# Editing an antibody Fv against the ATP synthase epsilon chain

The starting design was an antibody Fv modelled across the strands and adjoining loops of the ATP synthase epsilon chain from a Bacillota bacterium. All structures and effects described here came from computation, not from experiment.

Target sequence: MGSLRLRIVTPHQELLDDNVEMVILPGSEGELGVYPGHIPLVTTLRDGEIQAGKGEKERRFRVSGSWAKISSEQVIVLAREAELLDGVNR

Starting design: VH: QVQLKESGPGLVAPSQSLSITCTVSGFSLTSYFVSWIRQPPGKGLEWLGVIFWNGFTAYNSAFLSRLSISKDNSKSQVFLKMNSLQTDDTAIYYCVREGDDDEYVWGAGTTVTVSS VL: DVLMTQTPLSLPVSLGDQASISCRSSQSLDSIFSGAYLEWYLQKPGQSPQLLIYKASNRASGVPDRFSGSGSGTDFTLKINRVEAEDLGLYYCFQNLYPPYTFGGGTKLEIK

Predicted starting complex, target first:
């Protein structure tokens, strides 16, 4: 049962709105792992990749110009640009 | 034709709240961002915050505790509220449609004076 | 926050001169997707700012070709090839990659 709502939003569309068990963000000081119950945090992200979930349902997004709003049950990523990274032969 | 028009109180006393309405025409608030930018007298431009097409907001950290941006898509209106005004909040306040590349459109601005 | 440092603060010119304004950011404005998210604005007296250059080097619609932008990373330049009277005013650089978006301090282009 996923317990973290992850939303990834650009100026043109919402690329993701889904429940995930965790997310890894490209924080300014290194990878930032977010699990349900994380303390509130608003932070800029550096250019890099977001890992949404893990295992077979893992998705990866490339982001630039990003900002994350983190709460105990939700992560909202606002990105100037983002794309879902197409794994090989998806 | 794309237009943005700010409407505010003109004069506000210190410690009071500011409310400005930005009425837009020629585009949908569900398709564009709207930002708020101010310019104090004789000074440069200061970005305050933005509301995204889906209603999410981002704020300049200097104003985070006292600034709120909201909108009503059906009325084509964006709202700025700022609490605890001081005299250095005197400025021209602009709403700005953001978009791709050169799709930016500025309102004419509304002057807010914070004085006793 | 991304700090935008603009020089000079005042640039006196004669009409027909070339003018050059520098903008430096505290971190790279290059997108891993495309271009640099750096804009230049002109604010004429009594008017709202108007966009001149977007993504560091692209002229906005209706902007004369005597305006040109260049640069990448943290260093950007606006050049005006032959200054005309209508070009006088306040110039701002603006980054819109990393919230909060930030402006440079401005450069006043004025007659000597």

Residues were numbered sequentially along each chain. Heavy-chain F33, F52, W53 and F56 covered a patch around target V9, P11 and L78, while heavy-chain E98 formed a salt bridge with target R80. The light-chain loops gathered around target R80 and E81 and extended to target D47, R62 and W67. Each trial was compared with the template, the best design up to that point.

## 1. Light-chain S31→Y and N96→Y

Light-chain S31→Y and N96→Y together had a strongly negative predicted effect and were discarded. In the template, S31 hydrogen-bonded to target E81, and the backbone of N96 to target R80. The variant could not be placed reliably. The added rings may have crowded this polar region, but neither was tested alone.

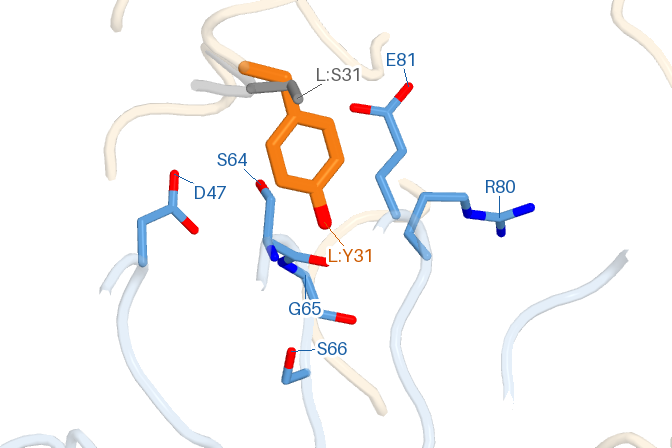
Light-chain S31→Y is overlaid on the template's pose near target R80 and E81, with the old side chain gray, the new one orange and target residues blue. Throughout, dashed lines are the polar contacts of just the one model drawn; some don't hold up in repeat predictions, and the text doesn't count them.

## 2. Heavy-chain F33→E

The predicted effect of heavy-chain F33→E was negative, so the template stood. The phenylalanine had rested against target P11, whereas the glutamate variant had no dependable pose. A carboxylate was probably a poor partner for the nonpolar proline ring.

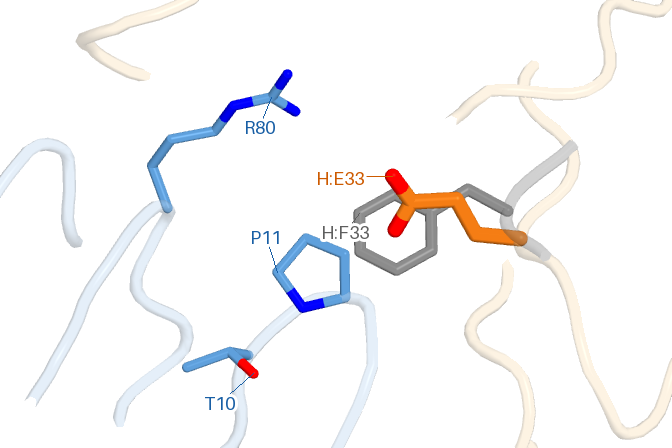
Heavy-chain F33→E is shown with target T10, P11 and R80.

## 3. Heavy-chain T57→Q and light-chain S34→K

Pairing heavy-chain T57→Q with light-chain S34→K was predicted to be neutral, and neither edit was kept. Threonine and glutamine alike only grazed target W67 and L78. The lysine gave up the serine's hydrogen bond to target E81, suggesting that this bond was dispensable.

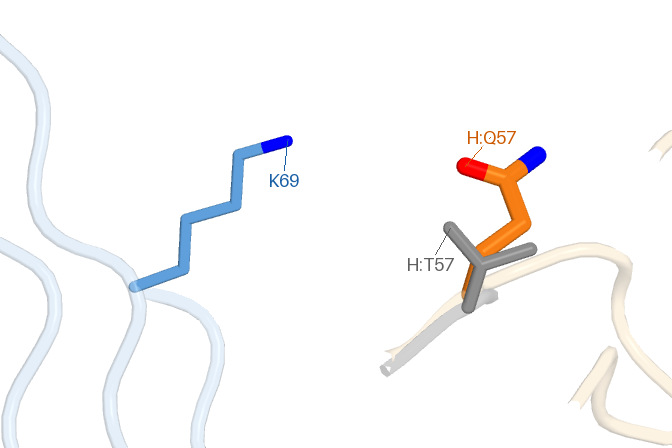
Heavy-chain T57→Q is shown beside target K69.

## 4. Heavy-chain Y59→N

Heavy-chain Y59→N had no appreciable predicted effect and was not retained. Neither residue made a consistent contact with the target, which probably explained the indifference to size.

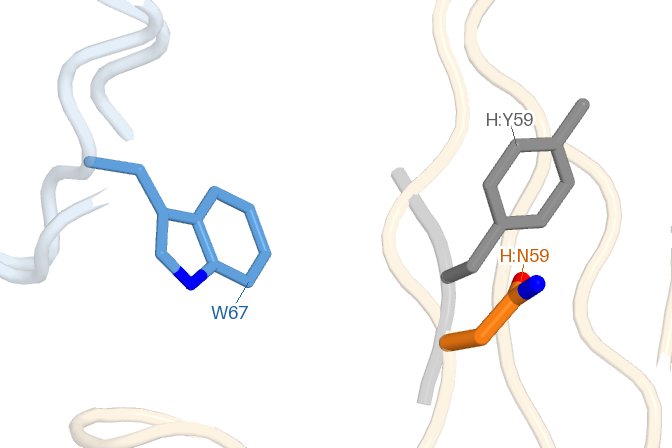
Heavy-chain Y59→N is drawn with target W67.

## 5. Light-chain F33→R

For light-chain F33→R, the predicted effect was positive, and the variant became the template. The phenylalanine had lain across target R62 to S64 and E81 to E83. Arginine instead formed a salt bridge with target E81 and a hydrogen bond to the backbone of target A82, so a positive, polar side chain appeared to suit this partly acidic surface.

Nearby, light-chain I32 left target D47 and gained packing and a backbone hydrogen bond with target E81. Heavy-chain W47 met target W67, while heavy-chain W53 lost its packing against target P11.

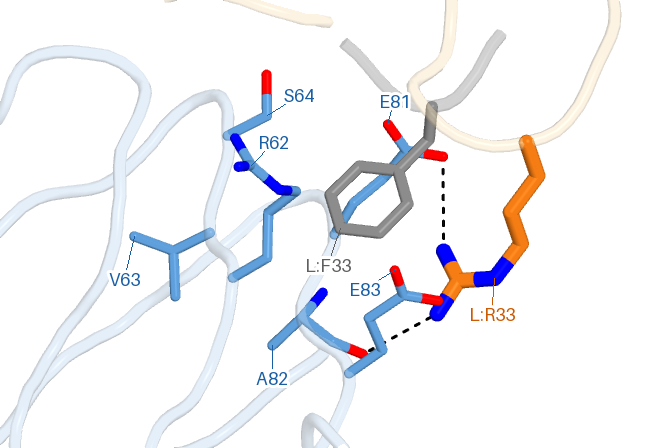
Light-chain F33→R is shown among target R62, S64, E81, A82 and E83.

## 6. Heavy-chain F33→L and F56→D

Heavy-chain F33→L and F56→D produced a strongly positive predicted effect, and both were carried forward. Leucine preserved the nonpolar contact with target P11. F56 had leaned on target I76 and L78; the aspartate still touched L78 and added a salt bridge with target R7.

Heavy-chain F52 also gained contact with target T10 and P11, and heavy-chain W53 hydrogen-bonded to the P11 backbone, although light-chain R33 lost its salt bridge with target E81. The new charge pair was a plausible source of the gain, but the edits were not separated.

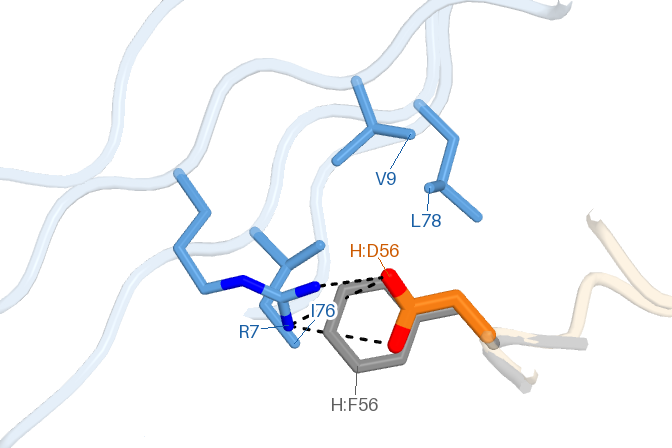
Heavy-chain F56→D is shown with target R7, V9, I76 and L78.

## 7. Heavy-chain F52→Y and light-chain Y98→L

With heavy-chain F52→Y and light-chain Y98→L, the predicted effect was negative, and both were dropped. Y52 stayed against target V9, T10 and L78 but lost P11. L98 kept target G65 but lost the packing and hydrogen bond with target D47. Packing also thinned elsewhere, including at target W67, although light-chain R33 regained its salt bridge. Either edit could have been responsible.

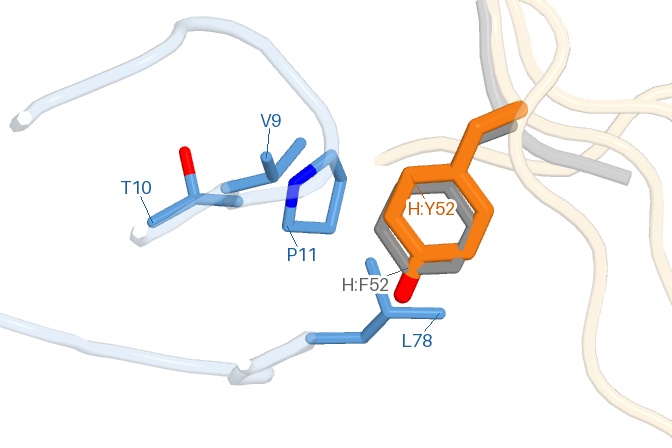
Heavy-chain F52→Y is drawn with target V9, T10, P11 and L78.

## 8. Light-chain N96→I

Light-chain N96→I was neutral in the prediction and left the template unchanged. The hydrogen bond to target R80 survived, as expected for one made through the backbone. The salt bridge between light-chain R33 and target E81 reappeared without evident benefit.

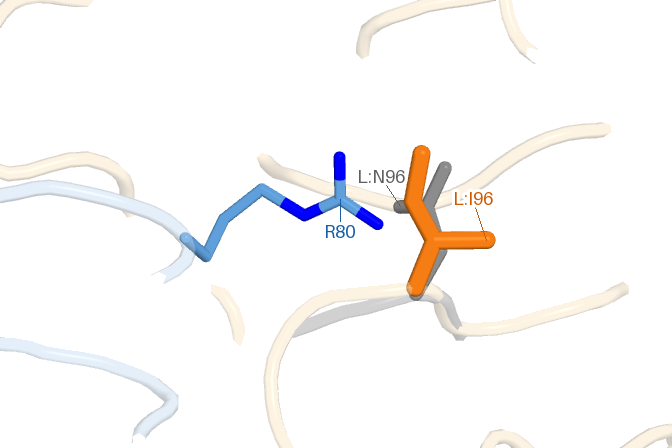
Light-chain N96→I is shown beside target R80.

## 9. Light-chain L97→H

Light-chain L97→H gave a negative predicted effect and was rejected. Leucine had packed against target R80, whereas histidine touched target S64 and hydrogen-bonded to target D47. These contacts, even with the light-chain R33 salt bridge restored, apparently did not make up for the lost packing along R80.

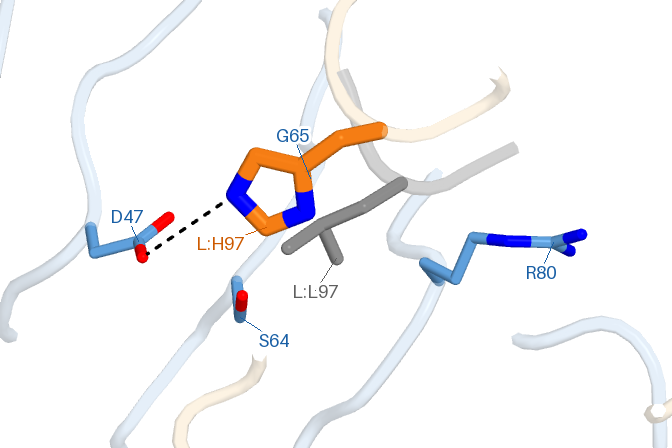
Light-chain L97→H is shown with target D47, S64, G65 and R80.

## 10. Light-chain Y37→W and Y98→Q

The combined predicted effect of light-chain Y37→W and Y98→Q was negligible, and neither was adopted. Tryptophan reproduced the tyrosine's packing against target R80 and E81 and its hydrogen bond to E81. Q98 lost the hydrogen bond to target D47 and only brushed that area. Either this loss cost little or the tryptophan offset it.

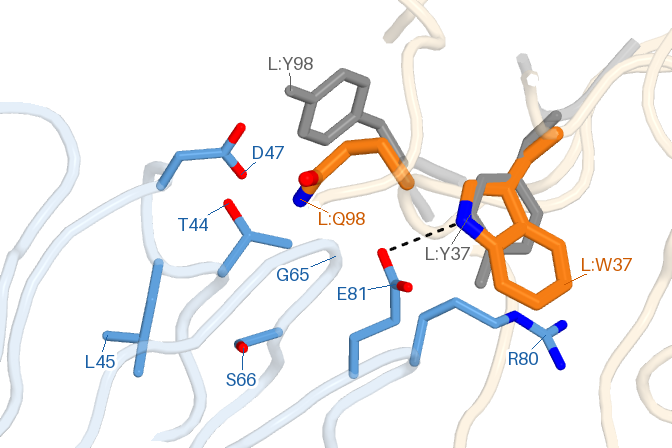
Light-chain Y98→Q and Y37→W are drawn with target D47, G65, R80 and E81.

## 11. Heavy-chain G99→R and light-chain L97→V

Heavy-chain G99→R with light-chain L97→V left the prediction essentially unchanged, so the template stood. Unlike glycine, the arginine reached target P11 and H12, and heavy-chain D101 also met H12, with no net gain. Valine maintained the packing against target R80 that histidine had lost, consistent with a preference for an aliphatic side chain.

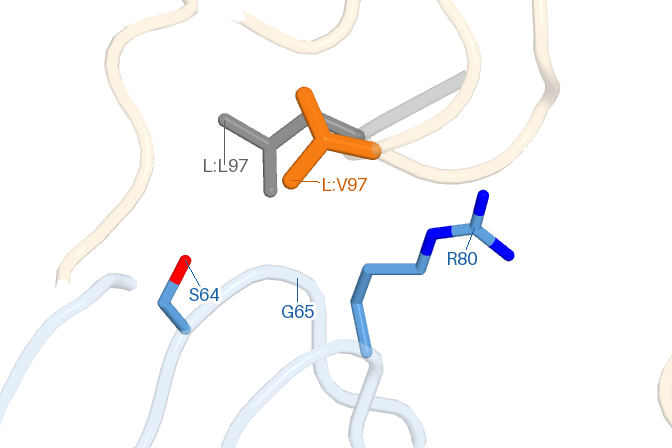
Light-chain L97→V is shown with target S64, G65 and R80.

## 12. Heavy-chain T57→D and light-chain I32→R

Heavy-chain T57→D and light-chain I32→R had a positive predicted effect, and both entered the template. By this stage T57 made a backbone hydrogen bond to target K69; aspartate kept it and added a salt bridge to the same lysine. I32 had contacted target R62, V63, S64 and E81, but the arginine retained only R62, placing like charges close together. The salt bridge was therefore the likelier benefit, though no variant isolated it.

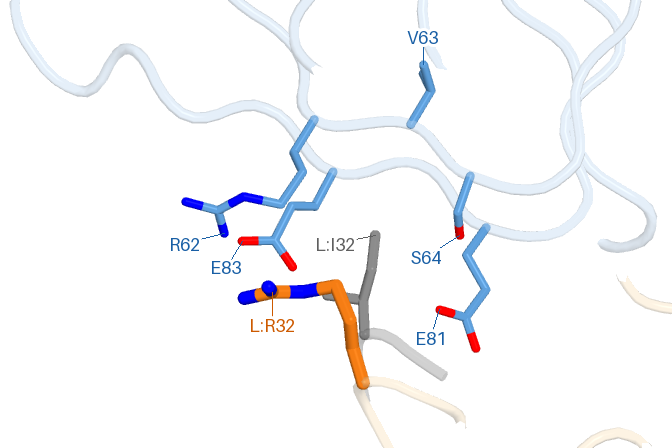
Light-chain I32→R is shown among target R62, V63, S64, E81 and E83.

## 13. Heavy-chain D100→E and light-chain Y101→F

For heavy-chain D100→E with light-chain Y101→F, the predicted effect was neutral, and neither was kept. E100 touched target H12 without the aspartate's hydrogen bond. F101 stayed against target W67 but, lacking the hydroxyl, no longer bonded to target R80. Neither hydrogen bond seemed essential.

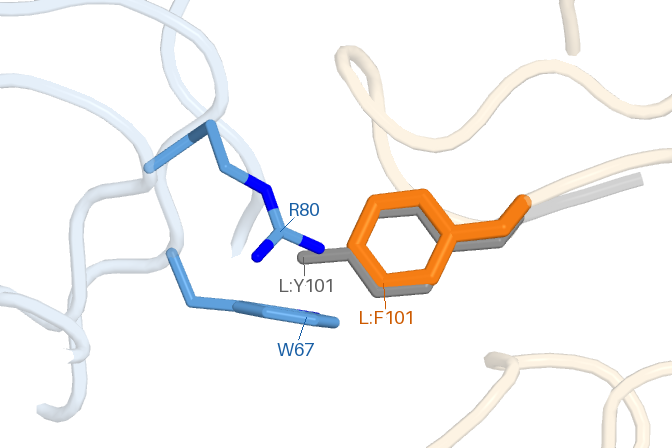
Light-chain Y101→F is drawn with target W67 and R80.

## 14. Heavy-chain E98→Q and light-chain P99→Q

Combining heavy-chain E98→Q with light-chain P99→Q had a strongly negative predicted effect, and the pair was discarded. Q98 lost the salt bridge with target R80 and found no stable replacement. Proline had fitted against target T44, G65 and W67, whereas Q99 held only W67, and the Fv adopted a different pose. The lost charge, the lost proline fit or both could have caused this.

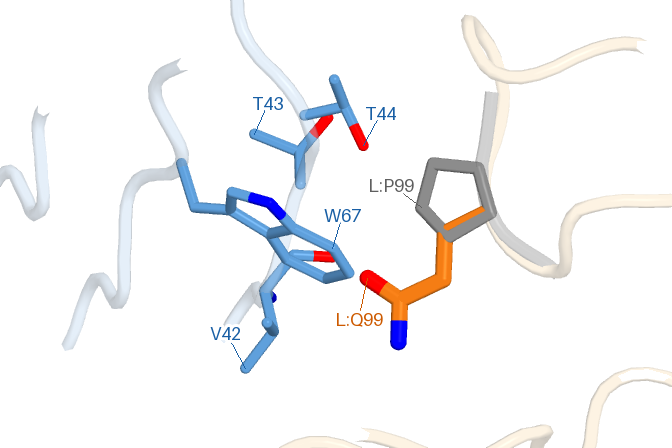
Light-chain P99→Q is shown near target V42, T43, T44 and W67, with the template overlaid on the new pose.

## 15. Heavy-chain D100→T and light-chain Y37→R

The predicted effect of heavy-chain D100→T with light-chain Y37→R was negative, leaving the template in place. T100 exchanged the hydrogen bond to target H12 for packing against target P11. R37 formed a salt bridge with target E81 but brought its positive charge close to target R80.

The heavy chain gained other contacts with target H12 and W67, yet heavy-chain F52 lost target P11, and light-chain S31 and R33 lost their contacts with target E81. Repulsion from R80 may have contributed, although the edits were tested only together.

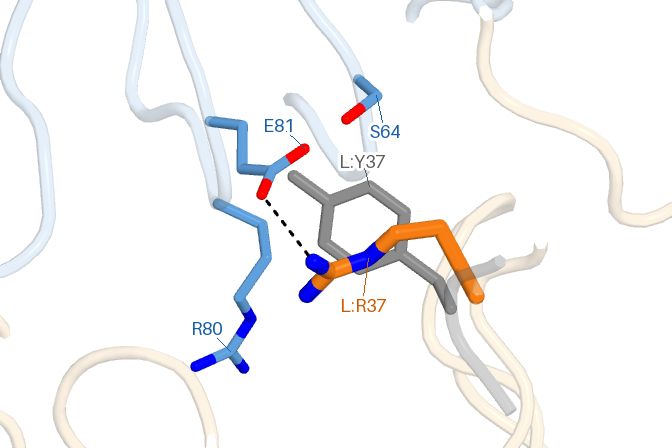
Light-chain Y37→R is shown with target S64, R80 and E81, with the template overlaid on the new pose.

## 16. Light-chain Y101→L

Light-chain Y101→L had a neutral predicted effect and was not adopted. Tyrosine had touched target W67 and hydrogen-bonded to target R80, whereas leucine simply packed against R80. Light-chain R33 also lost contact with target E81. As with phenylalanine, a hydrophobic side chain without the hydroxyl appeared sufficient.

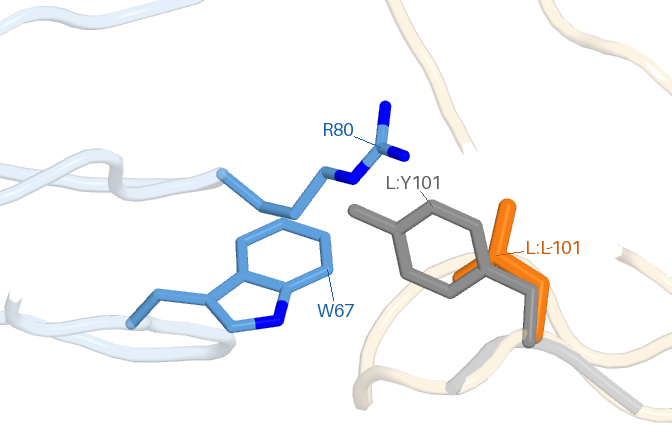
Light-chain Y101→L is shown with target W67 and R80.

## The final design and what the target favored

The best design came from trial 12, and its predicted effect relative to the start was strongly positive. It carried heavy-chain F33→L, F56→D and T57→D, with light-chain I32→R and F33→R.

Final design: VH: QVQLKESGPGLVAPSQSLSITCTVSGFSLTSYLVSWIRQPPGKGLEWLGVIFWNGDDAYNSAFLSRLSISKDNSKSQVFLKMNSLQTDDTAIYYCVREGDDDEYVWGAGTTVTVSS VL: DVLMTQTPLSLPVSLGDQASISCRSSQSLDSRRSGAYLEWYLQKPGQSPQLLIYKASNRASGVPDRFSGSGSGTDFTLKINRVEAEDLGLYYCFQNLYPPYTFGGGTKLEIK

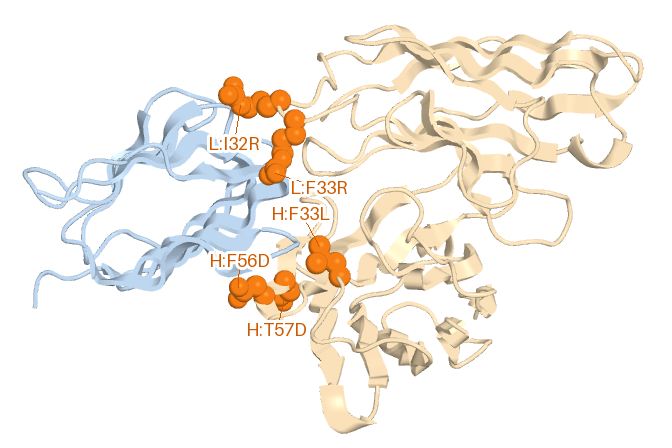
The whole final complex is shown with the target pale blue, the binder pale orange and side chains that differ from the start as orange spheres.

The predictions favored nonpolar packing flanked by complementary charges. In the confidently modelled final interface, heavy-chain L33, F52 and W53 covered the patch around target V9 and P11, while heavy-chain D56 and D57 paired with target R7 and K69, although each aspartate had arrived with another edit. Target R80 was held by acidic heavy-chain E98, an aliphatic residue at light-chain 97 and a hydrogen-bonding aromatic at light-chain 37, with light-chain P99 resting against target W67. Arginine was preferred to phenylalanine at light-chain 33, beside target E81, even though its salt bridge did not persist.

The predictions disfavored glutamate at heavy-chain 33 and histidine at light-chain 97. On the less specific evidence of paired edits, they also argued against tyrosines at light-chain 31 and 96, glutamines at heavy-chain 98 and light-chain 99, heavy-chain Y52 with light-chain L98, and heavy-chain T100 with a positive charge at light-chain 37, next to target R80.